Interviewer: The target is the chemotaxis protein CheW from Hyphomicrobiales: MSSMSAAVQMVSDVPTAGEESYFTVFAGGEAFGLSVLQAQTIFRITSVTPIPLGPADIVGLVNLRGKIVTAVSLRRRLGIPMDDVQNALAIGIEHKGENFALIVDEVGDVLTLDASMKVQIPAHFDPARSRLMTGLYKVGNLLIPALNIGALFDFTN

The starting minibinder is: HNLSYEEKKKILKSDPEYKKLRKELKEYIGAERLFKYIIKHITAKAKDPEEVKERLEELIERLKNQ

The two are predicted to dock like this:
């Protein structure tokens, strides 16, 4: 069983306004929030089909429950050196009616975030990374960027 | 030298082998936007129509093994 299912608390049966649940995902030792509403599954990639002459933003194609979907690496999107994608951990994500796979280093705990935790993105923050975020949240002593799924998967061409 | 995107596209438009490869690839990649994006990208990057067909065939072969 994935940690996602076990971590969802009973209060999720009656949604509280302004609160949202996020998976913690990791890339290069950095933690990010990924909305549980968009995540469909967690799986290991058994093979990645590289696209010959393919776009740099796409790692390749993977099989997700019998369908071929686009695999995107969180490390690559963040400009972090990629590890080998063999047996990589990935999250199946639905965006605008299409399914994608997001390759991450690790999936951590589920966090409940609300507007009171949201802080201003510092002015010195890398603009390329800021574009990949919907917000920045203070959780205890940690700052957790929430990932912008649209920015991660919307390829303009 | 490399042919332009438009020159490659024109030659491939009437190529029976290319049409066959496109049809086969479409069976694996059902999502229309992804399919068109892949075709456009390979066509743009390939040096000539023969390389386009080689890369499509290579991709199809890889997908058969997935």

Designer: Every structure and outcome here is predicted by computation, and none is measured.

Interviewer: Say whether I42R with R62Q hurts or helps binding.

Designer: It hurts badly, by prediction. In the parent, Ile42 grazes the target's Ile51, Pro52 and Leu53, while Arg62 rests on target Thr49 and hydrogen-bonds to the Pro50 backbone. The variant has no reliable placement. A charge beside that greasy loop may be costly, but either mutation could be responsible.

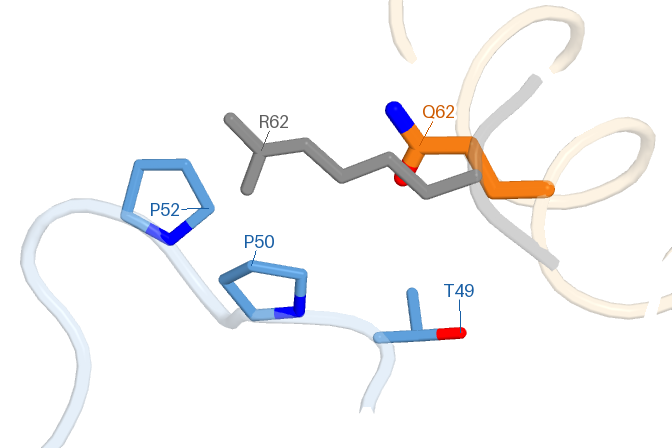
R62Q near target Thr49, Pro50 and Pro52, with the old side chain gray, the new one orange and the target blue. Only one of the repeated predictions is pictured each time, with dashes for its possible hydrogen bonds; the description keeps to bonds found in a majority of the models.

Interviewer: Does I42F alone damage the interface?

Designer: Yes, predicted binding suffers severely, and no convincing complex forms. Ile42 only brushes target Ile51 to Leu53, yet a larger hydrophobe is not accepted, so I infer that shape matters here.

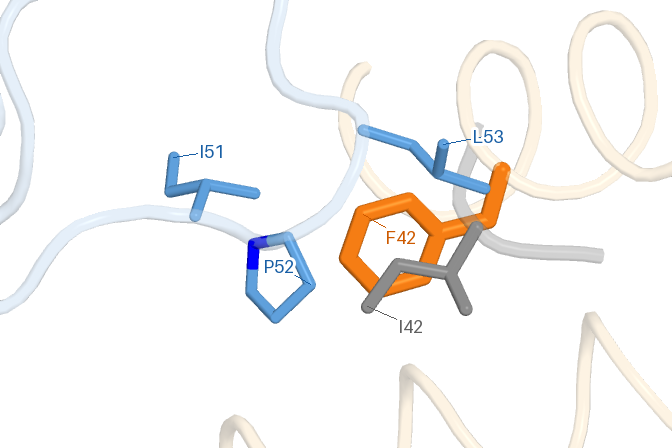
I42F beside target Ile51, Pro52 and Leu53.

Interviewer: Rank Y37Q with A46L against the parent.

Designer: The parent is predicted to bind far more strongly. Its Tyr37 lies against target Pro55, Ile58 and Phe155, and its Ala46 just reaches target Leu53. The variant finds no dependable position. It trades away an aromatic ring and adds bulk in a binder loop, and I can't separate those effects.

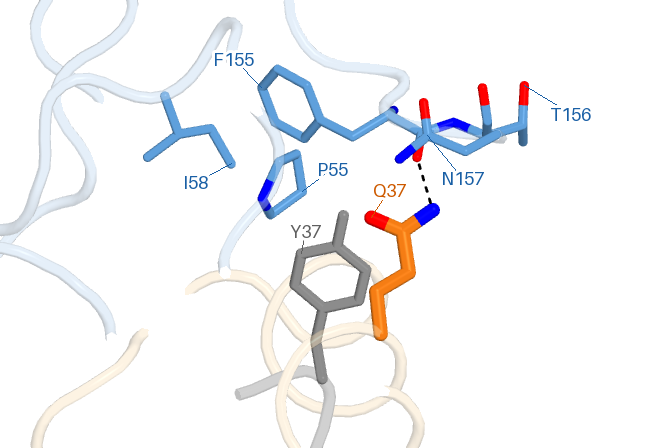
Y37Q with target Pro55, Ile58 and Phe155.

Interviewer: Does L59H with R62E push affinity up or down?

Designer: Sharply down in the model, with no trustworthy arrangement left. Binder Leu59 sits on target Ile51 and Pro52, next to where Arg62 meets Thr49 and Pro50. A polar ring and a carboxylate plausibly suit this largely nonpolar surface poorly.

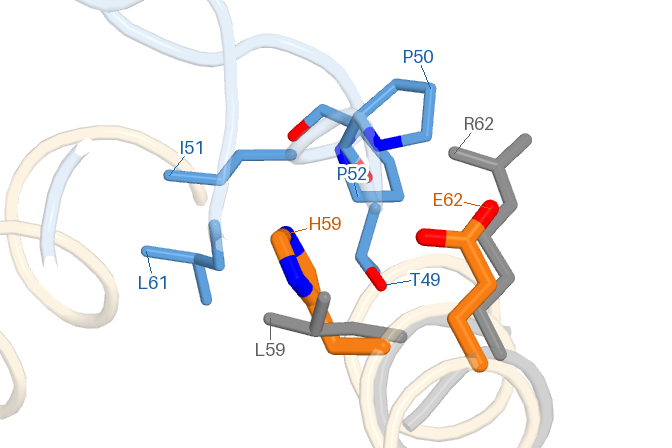
L59H and R62E, laid onto the parent's pose, near target Thr49 to Pro52.

Interviewer: Do Y28E and L34E together help or hurt?

Designer: Neither, the prediction says, so the parent stays. Binder position 28 skims target Ile68 before and after. Leu34 only grazes target Leu61, Ile68 and Thr70, whereas Glu34 leans on Val69, and binder Gln66 gains a hydrogen bond to target Ser47. Those light original contacts seem dispensable.

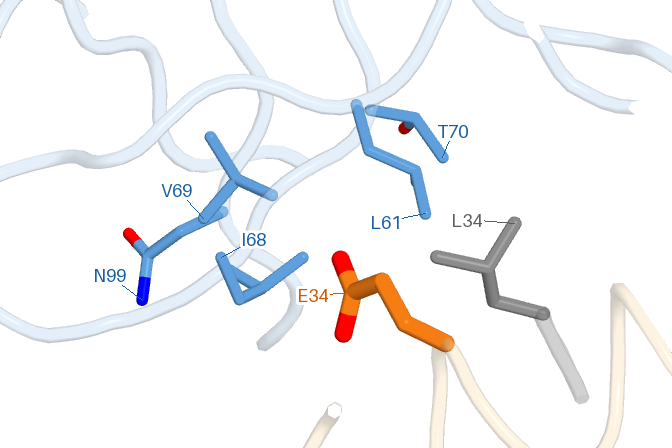
L34E among target Leu61, Ile68, Val69 and Thr70.

Interviewer: Would Q66R damage the interface?

Designer: No, predicted binding holds about level, and the mutation isn't kept. Gln66 hydrogen-bonds to target Thr49 and the Leu61 backbone and touches Val62 and Asn63. Arg66 bonds to Ser47 instead. Binder Ile29 replaces Ile38 against target Leu61, while binder Glu32 and Leu34 pick up target Glu98 and Thr70. Gains and losses appear to cancel.

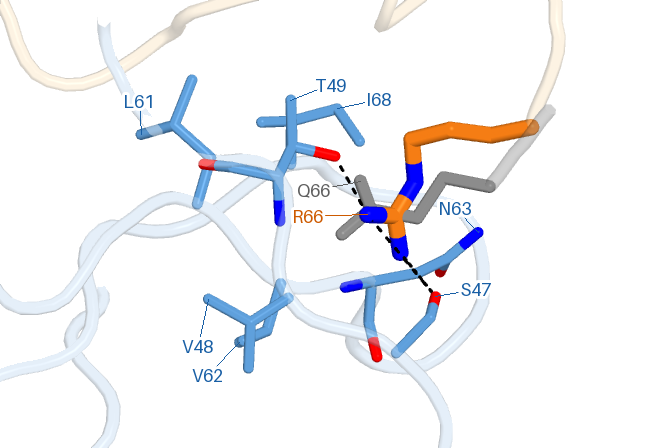
Q66R near target Ser47, Thr49, Leu61 and Asn63.

Interviewer: Which binds more strongly, R33Y or the parent?

Designer: They look equivalent in the model, so Arg33 remains. Its salt bridge with target Glu98 gives way to a tyrosine faintly touching Glu98, Phe100 and Phe153, and binder Leu63 slips off target Ile68. The salt bridge apparently contributes little.

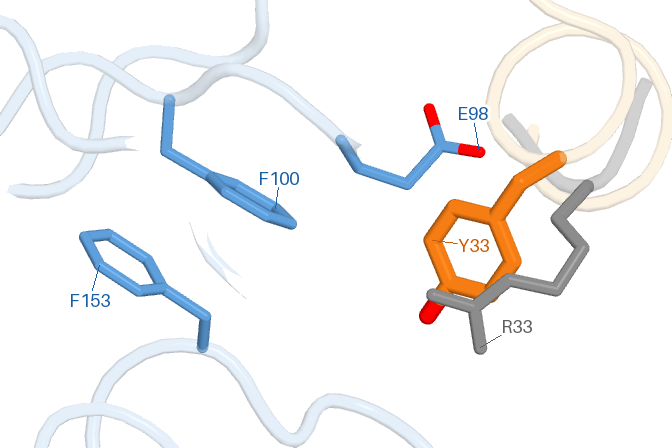
R33Y with target Glu98, Phe100 and Phe153.

Interviewer: Which way does R55K with R62F move affinity?

Designer: Up, by prediction, and this becomes the parent. Lys55 covers target Pro52 and Leu53 as arginine did. Phe62 gives up the backbone hydrogen bond and lies against target Thr49 and Pro50. Binder Leu34 gains target Leu61 and Val69, while binder Leu63 loses Ile68 and Gln66 loses its bond to Leu61. Aromatic rings pair well with proline, which may explain the gain, though neither mutation is isolated.

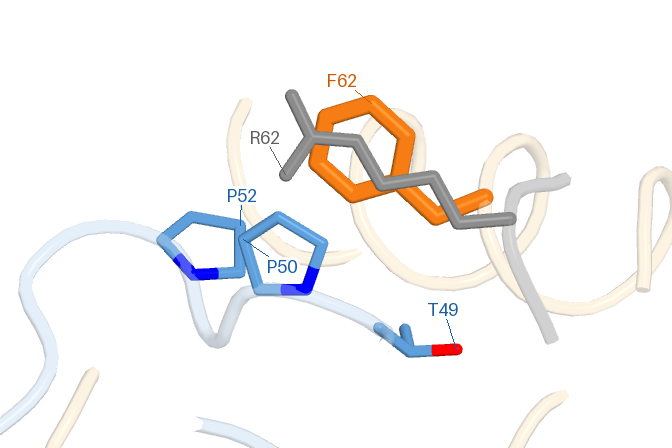
R62F beside target Thr49, Pro50 and Pro52.

Interviewer: Does R33N with I42L hurt or help?

Designer: It hurts greatly in the prediction, leaving no credible docking. Binder Arg33 loses its pairing with target Glu98, and Ile42, lightly touching target Pro52 and Leu53, changes its branching. Since position 33 tolerates tyrosine and every change at 42 so far accompanies a collapse, I suspect I42L.

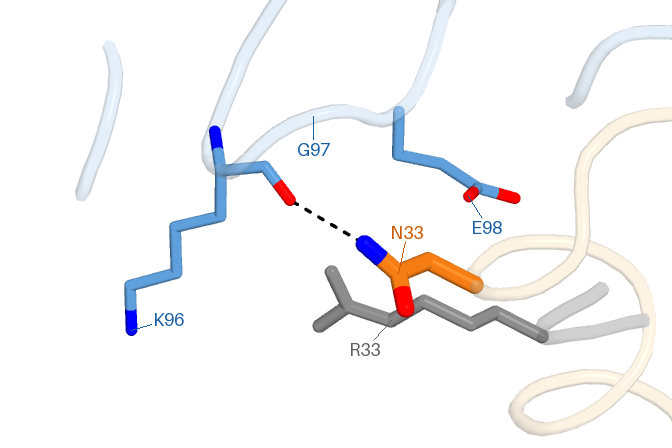
R33N near target Lys96, Gly97 and Glu98.

Interviewer: Can you tell me whether Y37A with L59I damages the interface?

Designer: Yes, modelled binding is weaker. Tyr37 covers target Pro55 and Ile58, whereas Ala37 meets Phe155 instead. Ile59 keeps leucine's contact with target Pro52 and adds Ile51. The missing ring could be the cost, but so could placing a beta-branched residue in a helix.

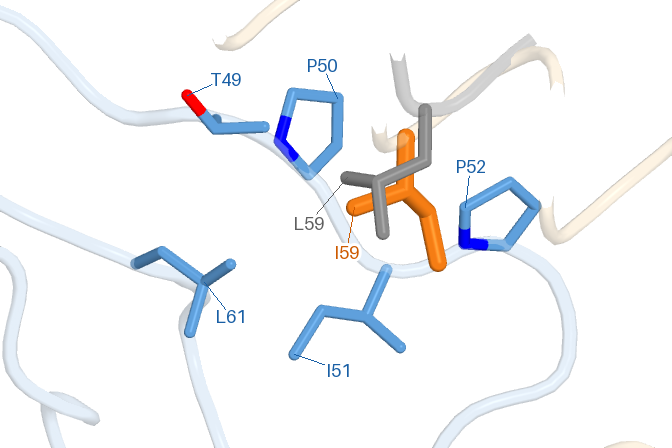
L59I with target Ile51, Pro52 and Leu61.

Interviewer: Rank A31G against the parent.

Designer: The parent is expected to bind more strongly. Ala31, in a binder loop, has no lasting target contact, and Gly31 merely brushes target Glu98. The contacts don't explain the drop.

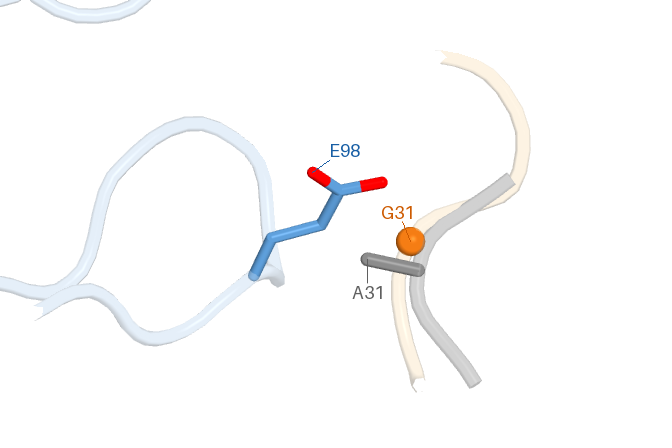
A31G near target Glu98, with the old binder laid onto the new pose.

Interviewer: What's your view of E58V, up or down?

Designer: Far down in predicted affinity, with no settled complex. Binder Glu58 rests against target Pro52. Valine is shorter and less comfortable in a helix, so it may spoil that fit despite being more hydrophobic.

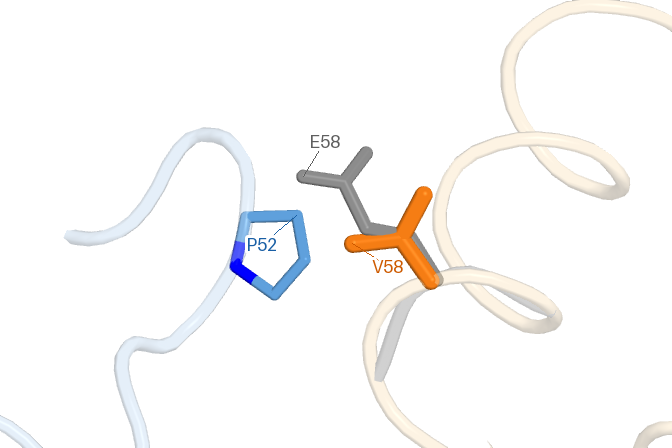
E58V, laid onto the parent's pose, beside target Pro52.

Interviewer: Say whether L63H helps or hurts.

Designer: It is predicted to hurt severely. Binder Leu63 nestles against target Thr49, and with histidine the model cannot place the binder with any certainty. The spot probably needs an aliphatic side chain more than a flat, polar ring.

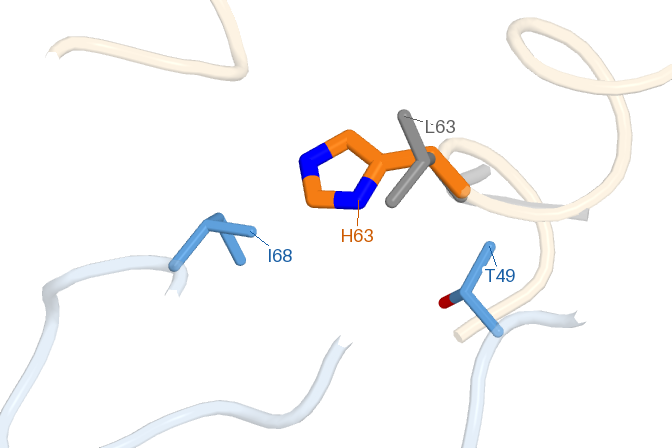
L63H near target Thr49 and Ile68.

Interviewer: Does Y37N with E51M harm the interface?

Designer: No, computed binding stays about the same, and the parent is retained. Asn37 leaves target Pro55 and Ile58 and only skims Glu98. Binder position 51 grazes target Leu53 as either glutamate or methionine. So the tyrosine isn't indispensable, at least in this pairing, which cautions against blaming its loss for the earlier setbacks.

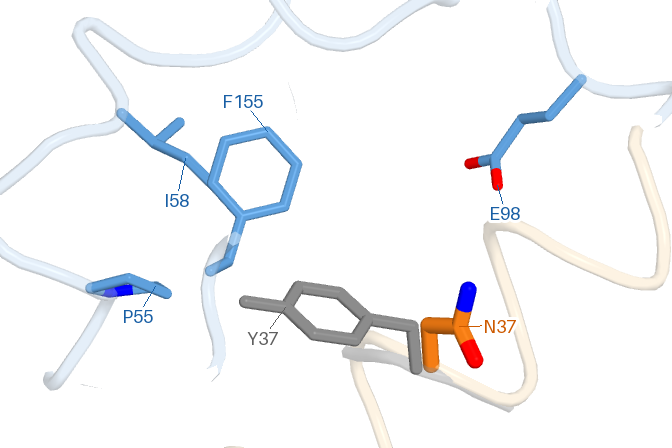
Y37N with target Pro55, Ile58, Glu98 and Phe155.

Interviewer: How does R33D rank against the parent?

Designer: The variant is predicted to be stronger and becomes the parent. Asp33 abandons arginine's salt bridge with target Glu98 and lies against Phe155. Binder Ala31 now meets Glu98, binder Leu34 moves from target Leu61 and Val69 to Thr70 and Phe155, and binder Ile38 leaves Leu61. I infer that this end of the helix settles into a better seat.

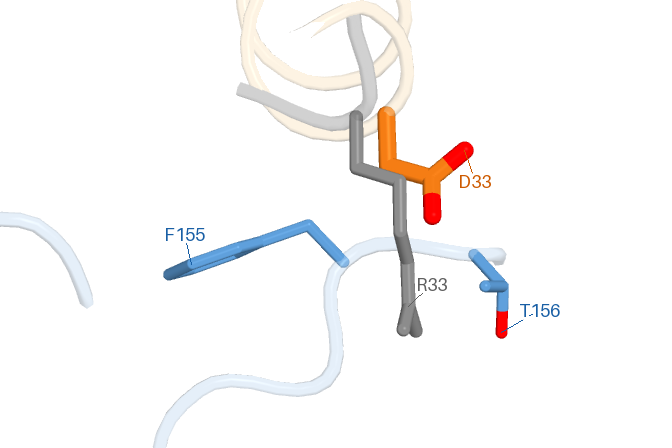
R33D near target Phe155 and Thr156, with the old binder laid onto the new pose.

Interviewer: Do A31G and L34A together push affinity up or down?

Designer: Up, in the prediction, and both are kept. Where Ala31 rests on target Glu98, Gly31 hydrogen-bonds to it through its backbone. Ala34 keeps target Phe155 but releases Thr70, and a backbone bond between binder Ile42 and target Leu53 disappears. Smaller residues may allow a closer approach. A31G alone was unfavorable earlier, so any benefit from it presumably depends on Asp33, Ala34 or both.

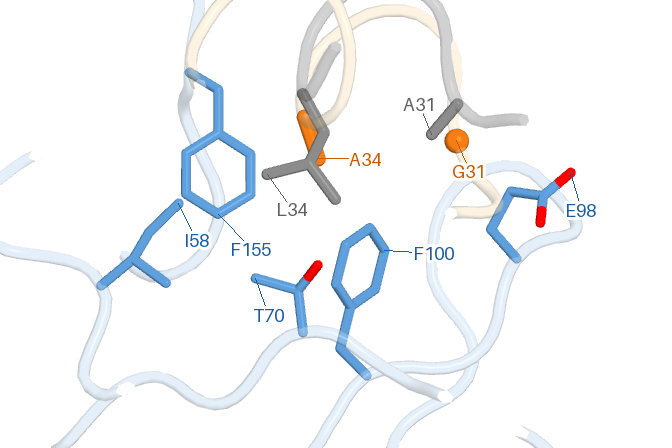
L34A and A31G with target Thr70, Glu98 and Phe155.

Interviewer: Which design is best overall?

Designer: That last variant, carrying A31G, R33D, L34A, R55K and R62F. It is predicted to bind far better than the start, with a confidently modelled interface: HNLSYEEKKKILKSDPEYKKLRKELKEYIGGEDAFKYIIKHITAKAKDPEEVKEKLEELIEFLKNQ

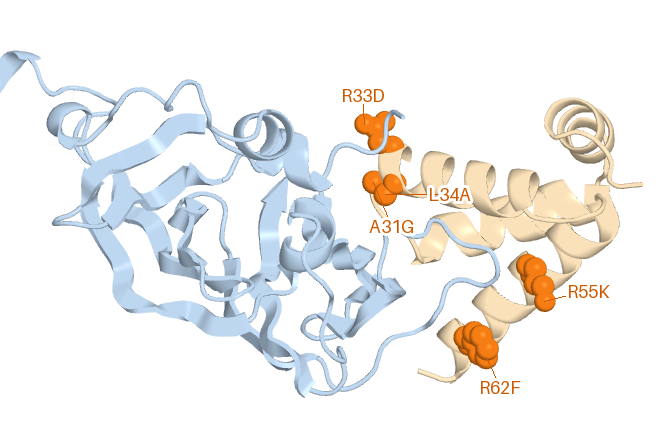
The whole final complex, with the target pale blue, the binder pale orange and the changed side chains as orange spheres.

Interviewer: What does this target want from a binder?

Designer: The predictions favor close, mostly nonpolar cover for the target loop from Thr49 to Pro55. On the binder, that means Ile42 and Leu59 at Ile51, an aromatic Phe62 over the prolines, and Leu63 against Thr49, Leu61 and Ile68. The long side chains of binder Lys45, Lys55 and Glu58 flank target Pro52 and Leu53. Binder Tyr37, Ile38 and His41 gather around target Pro55, though the tyrosine can be replaceable.

Toward target Glu98 and Phe155, the predictions favor small residues at binder positions 31 and 34 together with Asp33, which in the final model forms a salt bridge with target Lys96. They disfavor replacing binder Ile42, putting valine at 58 or histidine at 63, and, less certainly, polar substitutions at 59 and 62.